# Fitting a helical minibinder to ADP-sugar pyrophosphatase

How can a pair of helices grip a surface where greasy side chains sit among charges, amides and exposed backbone? This site on ADP-sugar pyrophosphatase, part loop and part helix, poses that problem. A binder has to cover the nonpolar groups while leaving the polar ones in water or offering them new partners.

Target sequence: MSNCEEPKVTTAPHIVKEGLMASGKWVKLEKTTYVDQAGNTRTWETVKRTTRQTNSADGVGIIALLKRTLHKDCVVMVKQFRPPLGCCSLEFPAGLIDEGETAEAAALRELKEETGYKGEVVGVTPVTCLDPGLSNCTTQIILVNINGDDMENINPTQQLGDGEFVEVILVPLDEFQMKIDDLLKKEKIVVDSKVYIFAMGMVQAFFKPRELPVLKQ

Starting minibinder, 94 residues: GVGDVDTTGLSPDQKKQIAALQKEAEPIEKVKQEFQAKQRKLLAKYKAAKKDPKATEAEIKDLEAQIKAVVKEILPHMARYQAIYKQIHRVMAQ

Predicted structure:
């Protein structure tokens, strides 16, 4: 009788169950029970939004390039107080995807509401995670061109809801990291990591002078 | 825009207020059209001059000044137009 055992099968890690721990209107905390790669049952405290639409990311982030013939190209940024941080943050415009809305439509709507600009989508990323050690939150980054010479963009006017306070900051693309660093020194604010990673990528492009391929597409 | 507002289901007083606001916006619509035509022409001239090796720096600066003047001229009209649009929607929400 052959006593040859098959090689030990590596079990892919997987979720066993999710139990609610607490829920607010917008956010819930769950206890995630999963099996790790060694076959051990483990738990994790997971934050989730209550608002995710079926087959959709939770939200969008918007990298919008404002092009005006007589001005430098600028990235459209926002600054707003973030209660979880206890201070203002410097971010790309962003928002949740509404029911029945595409990521592209959500991005153009949120850009218009938060900044007053009307743009055109020129690129969409895959669904990406935000902070996967803490939450299941996902976003798509939407690349937008804004024709700043267009009538609709000459006098941009925000359409903020009750209790929303958003400051629009135009940052020249060719000075992006320097301007971000200046703001961080001058003010008691935090910068979103996506913004700073983008800034670092722009410095890389200047040392090896070529445009980012996504901005050209 | 201001002219495309659907007043179906609104009270006679709401419709009267909206009609008055739409009438106030009519001269601004003409100014917007004239601005668009003038801006497009000036931007085309500017872009052509930037590519022309015979264009002088003074000619380019003059075109820049004309473009800036057109924008400066339209800004208060755009601000008023946007204010009228906001007021129409406040009336609709009464």
């Amino acid at each position: 009788m052959s006593n040859c055992e098959e090689p030990k099968v590596t079990t892919a890690p997987h979720i066993v169950k999710e139990g609610l721990m607490a829920s607010g209107k917008w956010v819930k905390l769950e206890k995630t029970t999963y099996v790790d790669q060694a076959g051990n049952t483990r738990t994790w405290e997971t934050v989730k939004r209550t608002t995710r639409q079926t087959n959709s990311a939770d939200g969008v982030g918007i990298i919008a390039l404002l092009k005006r013939t007589l001005h430098k190209d600028c990235v459209v940024m926002v600054k707003q107080f973030r209660p979880p941080l206890g201070c203002c943050s410097l971010e790309f415009p962003a928002g949740l995807i509404d029911e029945g809305e595409t990521a592209e439509a959500a991005a153009l709507r949120e850009l218009k509401e938060e900044t007053g600009y009307k743009g055109e989508v020129v690129g969409v990323t895959p669904v990406t995670c935000l902070d996967p050690g803490l939450s299941n939150c996902t976003t798509q980054i939407i690349l937008v061109n804004i024709n700043g010479d267009d009538m609709e963009n000459i006098n941009p006017t925000q359409q903020l809801g009750d209790g929303e306070f958003v400051e629009v900051i135009l940052v020249p693309l060719d000075e992006f990291q320097m301007k971000i660093d200046d703001l961080l020194k001058k003010e008691k604010i935090v910068v979103d990591s996506k913004v700073y990673i983008f800034a670092m990528g722009m410095v890389q492009a200047f040392f090896k002078p070529r445009e980012l391929p996504v901005l050209k597409q | 825009g201001v002219g495309d507002v659907d007043t179906t289901g609104l009270s006679p007083d709401q419709k009267k207020q909206i009609a008055a606001l739409q009438k106030e916006a009519e001269p601004i619509e003409k100014v917007k059209q004239e601005f668009q035509a003038k801006q497009r022409k000036l931007l085309a001239k500017y872009k052509a001059a930037k590519k022309d090796p015979k264009a002088t720096e003074a000619e380019i600066k003059d075109l820049e000044a004309q473009i800036k003047a057109v924008v400066k001229e339209i800004l208060p009209h755009m601000a008023r137009y946007q204010a009228i649009y906001k007021q129409i929607h406040r009336v609709m929400a009464q």

All structures and outcomes here are predicted by a model, and none has been measured. Each round compares a mutant with the incumbent, the best design so far. Mutations are always in the binder.

## Round 1: M78F

Q: M78, on binder helix 2, only grazes target M151 and N155. What happens with phenylalanine there?

A: The mutant is predicted to bind worse, so the starting design stays. F78 rests against target M151 and I154, yet the added contact does not pay. A rigid ring may fit this space less easily than flexible methionine.

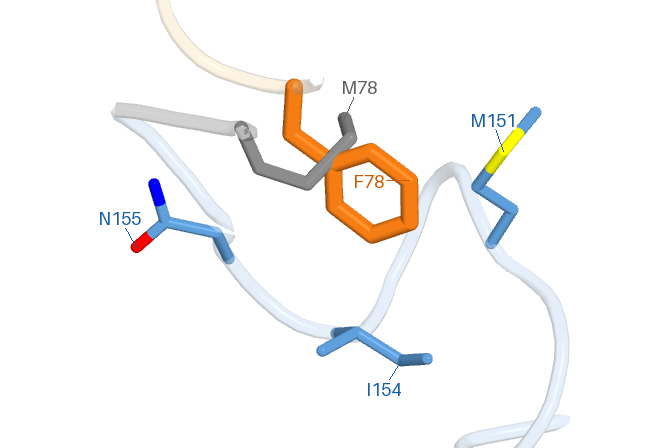
M78F beside target M151, I154 and N155, with the old side chain gray, the new one orange and target residues blue. In every panel, a dashed line is a polar contact in that particular model; a bond that most other predictions lack is treated as absent in the text.

## Round 2: Y46W

Q: Y46, on binder helix 1, lies against target T69 and L70. How does tryptophan compare?

A: It is disfavored by the calculation, and Y46 is kept. The model cannot place this variant reliably, so its contacts are unknown. One possibility is that the larger ring is awkward beside this target loop.

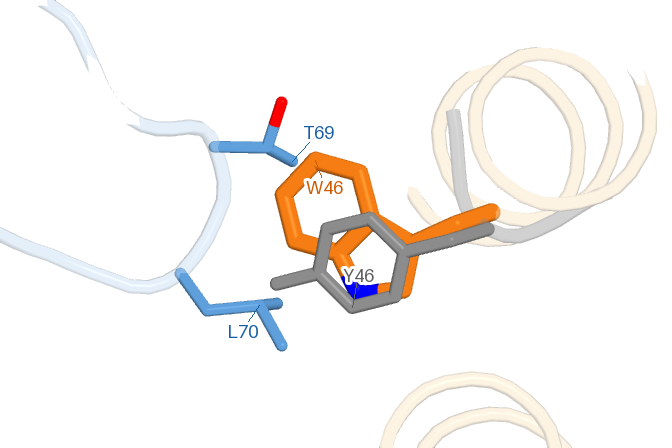
Y46W with target T69 and L70.

## Round 3: L43I

Q: L43, on binder helix 1, contacts target T69 and D149. What follows from swapping it for its isomer, isoleucine?

A: The result is a large predicted gain, and the mutant becomes the incumbent. I43 touches the same target residues, but contacts shift elsewhere. Binder K32 now meets target E152 in a salt bridge, and binder Q36 takes over from Q39 in hydrogen bonding to the backbone of target D149. Binder Q82 loses its bonds to target T157 and the N155 backbone. Isoleucine branches closer to the main chain, which may reseat the helices against the target.

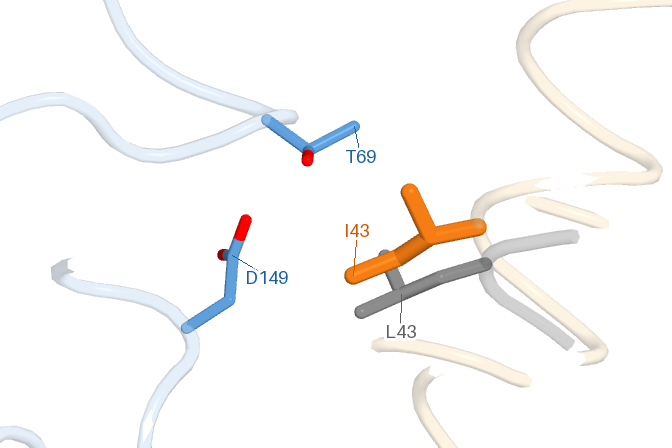
L43I with target T69 and D149.

## Round 4: L75R

Q: L75, on binder helix 2, leans on target I154 and N155. What does a long, positive arginine do here?

A: Predicted binding is about the same, and the incumbent stands. R75 keeps contact with target N155 and hydrogen bonds to the I154 backbone. That bond may simply offset the nonpolar contact given up.

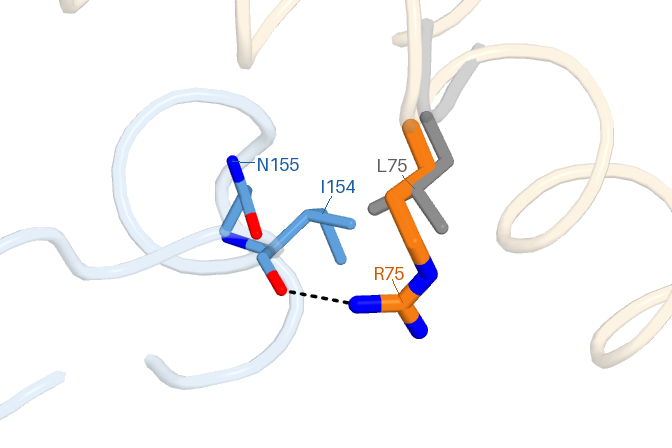
L75R with target I154 and N155.

## Round 5: I74A

Q: I74, on binder helix 2, presses against target M151. How does the design fare with a small alanine instead?

A: This mutation is expected to enhance affinity, and it joins L43I in the incumbent. A74 only brushes target M151 and I154, while binder Q39 settles against target D149 and regains its backbone hydrogen bond there. Less bulk near M151 plausibly lets the surrounding interface fit more closely.

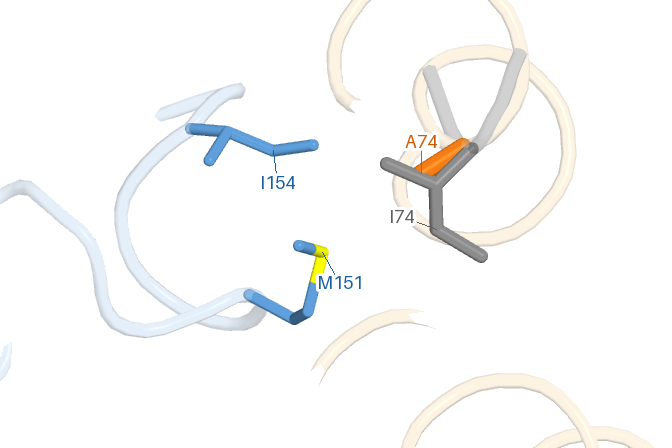
I74A with target M151 and I154.

## Round 6: L75I

Q: Binder L75 still sits against target I154 and N155. Does isoleucine change the picture?

A: The calculation finds little to choose between them, so leucine remains. I75 reaches the same partners, suggesting that this spot is not fussy about branching.

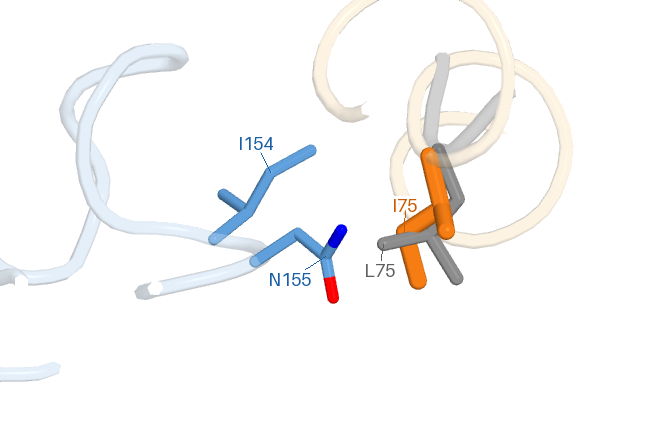
L75I with target I154 and N155.

## Round 7: A79N

Q: A79, on binder helix 2, just reaches target N155. What comes of giving it an amide side chain?

A: Expected affinity hardly moves, and the mutation is not carried forward. N79 forms a hydrogen bond with target N155. Both amides could also bond to water, so pairing them may bring little net benefit.

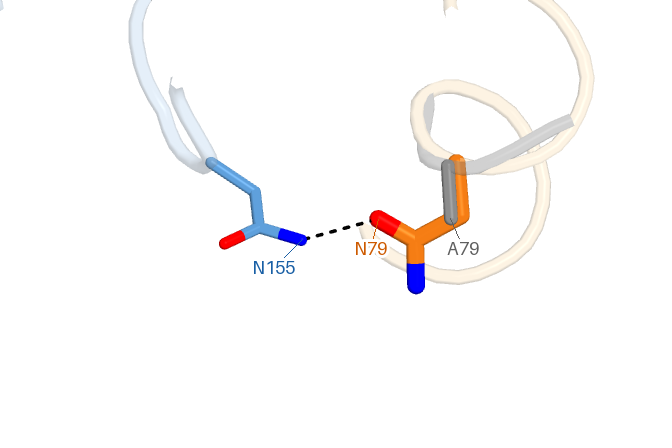
A79N with target N155.

## Round 8: K47N

Q: K47, on binder helix 1, makes glancing contact with target T69. How does a shorter, neutral asparagine perform?

A: By the model, the mutant is about as likely to bind, and the incumbent holds. N47 also skims target T69. The position seems too peripheral for lysine's length or charge to count.

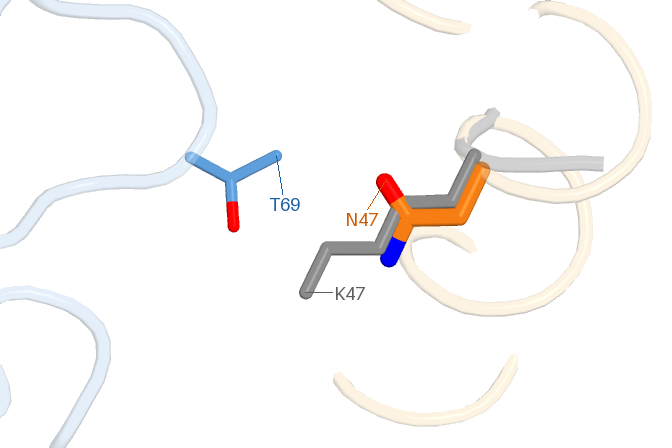
K47N with target T69.

## Round 9: E64Q

Q: E64, on binder helix 2, rests on target L70. What is the effect of removing its charge with glutamine?

A: There is no clear predicted gain or loss, so E64 stays. Q64 also lies against target L70. The contact probably depends on the shape these side chains share.

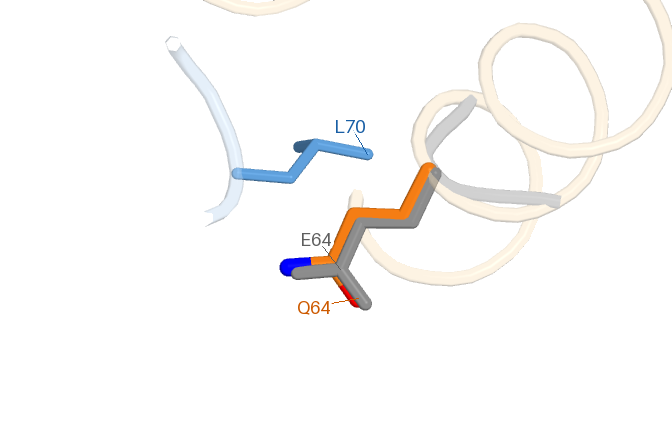
E64Q with target L70.

## Round 10: K47E

Q: Binder K47 remains at the fringe of target T69. What if glutamate reverses its charge?

A: The variant is predicted to bind about equally well, and lysine is retained. E47 scarcely reaches target T69. With positive, neutral and negative residues all comparable, charge appears unimportant here.

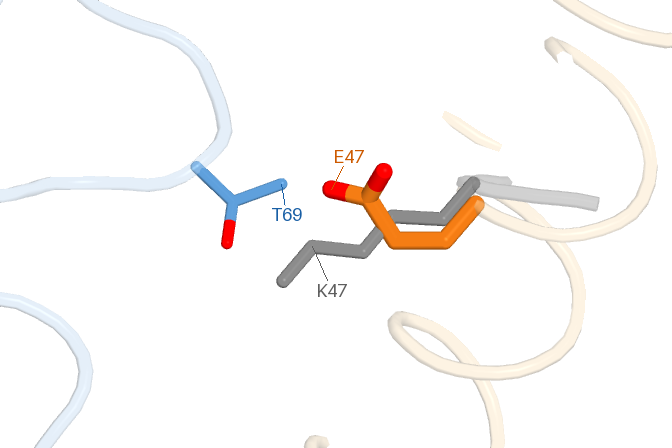
K47E with target T69.

## Round 11: A74M

Q: Binder A74, on helix 2, lightly touches target M151 and I154. How does a long, flexible methionine compare?

A: The mutant is far less likely to bind, by the model, and alanine keeps its place. M74 nestles against target M151 and I154. However, binder Y81 loses contact with target E152, and binder Q82 loses its hydrogen bonds to target K112 and the E152 backbone. Bulk here may prop helix 2 away from the target, which would also fit the preference for alanine over isoleucine.

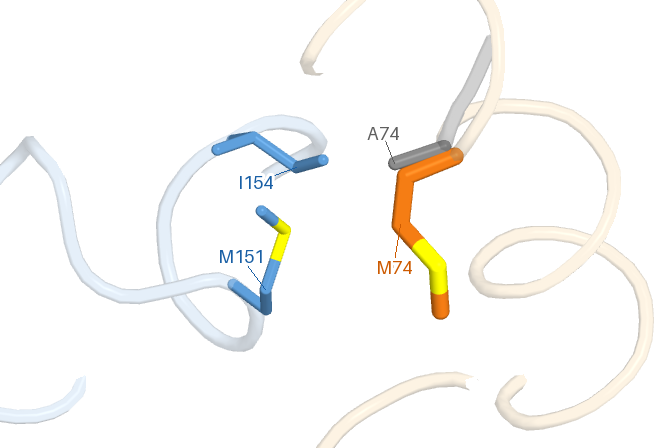
A74M with target M151 and I154.

## Round 12: F35K

Q: F35, on binder helix 1, covers part of target M151. What happens when lysine replaces the ring?

A: Modelled affinity is essentially unchanged, and the incumbent carries on. K35 still contacts target M151, perhaps because its hydrocarbon stem stands in for the ring.

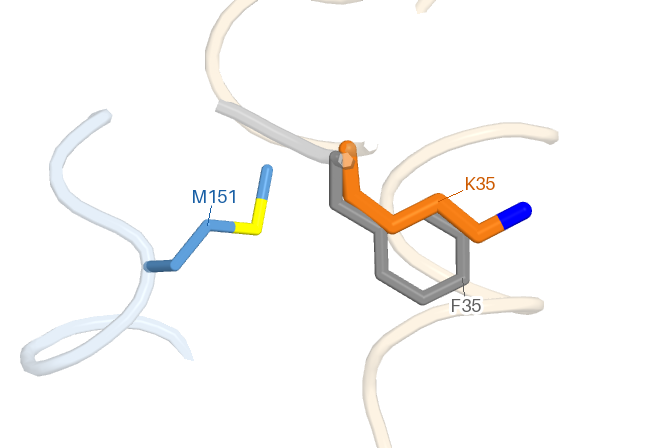
F35K with target M151.

## Round 13: F35M

Q: How does methionine do in place of binder F35, against the same target M151?

A: The calculation treats it as a near tie, leaving F35 in place. M35 maintains the contact. Phenylalanine, lysine and methionine all offer nonpolar surface, which may be all this position needs.

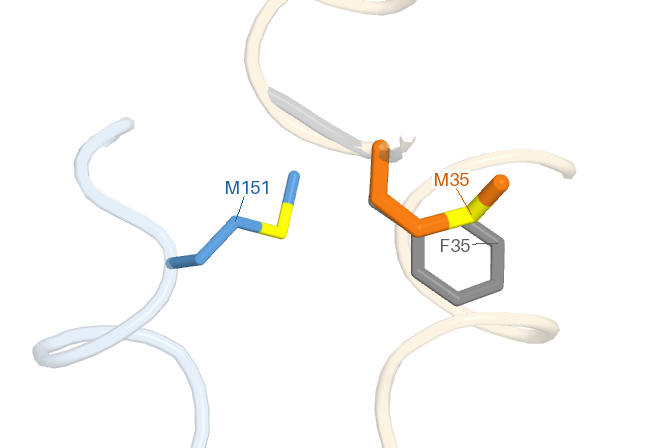
F35M with target M151.

## Round 14: I67V

Q: I67, on binder helix 2, abuts target L70. What does trimming it to valine do?

A: Little difference in binding is predicted, and I67 is kept. V67 still reaches target L70, so isoleucine's extra carbon appears dispensable.

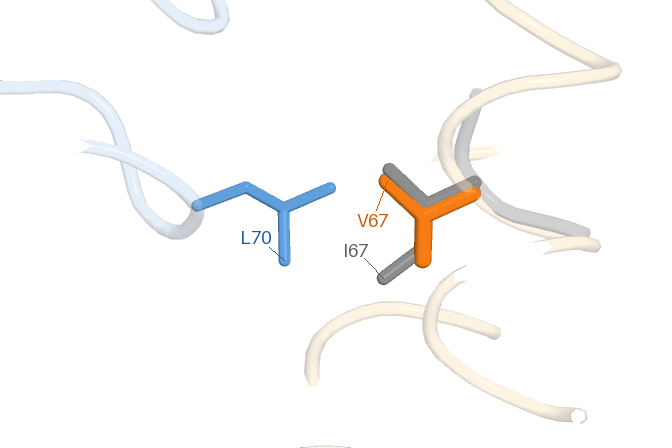
I67V with target L70.

## Round 15: A79I

Q: Binder A79 has only marginal contact with target N155. What about a larger, hydrophobic isoleucine?

A: It is neither favored nor disfavored by the calculation, and the incumbent stays. I79 makes similarly faint contact with target N155, while binder Q82 loses its hydrogen bond to target K112. The contacts do not explain why that loss carries no evident cost.

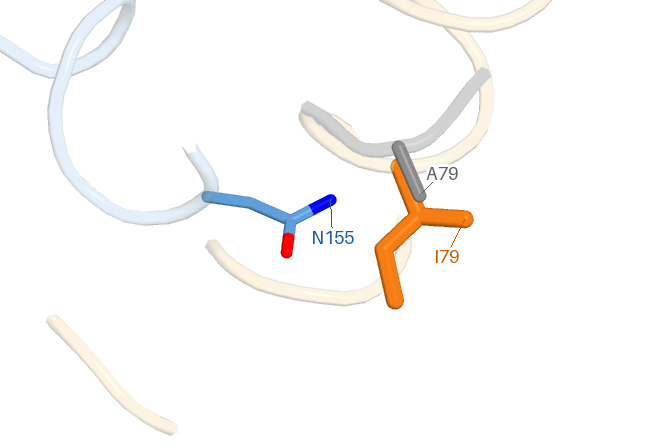
A79I with target N155.

## The best design

The final incumbent carries L43I and I74A. It is predicted to bind far better than the starting design, and the model places its interface with confidence.

Final sequence: GVGDVDTTGLSPDQKKQIAALQKEAEPIEKVKQEFQAKQRKLIAKYKAAKKDPKATEAEIKDLEAQIKAVVKEALPHMARYQAIYKQIHRVMAQ

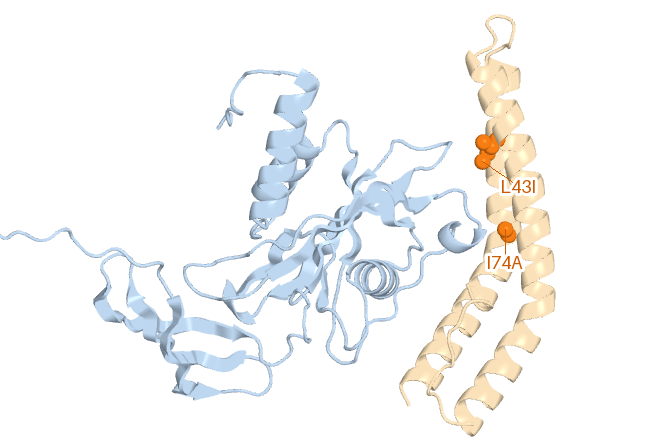
The whole final complex, with the target pale blue, the binder pale orange and the side chains from L43I and I74A as orange spheres.

## What this target wants from a binder

The predictions favor nonpolar cover for the target's hydrophobic patches. Binder F35, V71, L75 and M78 gather around target M151 and I154. At the target's T69 and L70 loop, binder I43, Y46 and I67 provide the cover, joined by E64 and K68.

Polar contacts flank this packing in the favored design. Binder Q36 and Q39 hydrogen bond to the target backbone around D149, binder K32 pairs with target E152, and binder Q82 bonds to target K112 and the E152 backbone. Binder Y81, Y85 and K86 extend the interface across target E152, K112 and Q159. None of these positions is mutated here, so their individual worth is untested.

The clearest preferences concern shape: isoleucine over leucine at binder position 43, and a small alanine at 74. The predictions argue against bulk at 74, especially methionine, and against phenylalanine at 78 and tryptophan at 46. They tolerate the substitutions tried at 35, 47, 64, 67, 75 and 79, where even a new hydrogen bond brings no clear advantage. Overall, they favor side chains that appear to let both helices settle onto the target, even at the price of less contact at one position.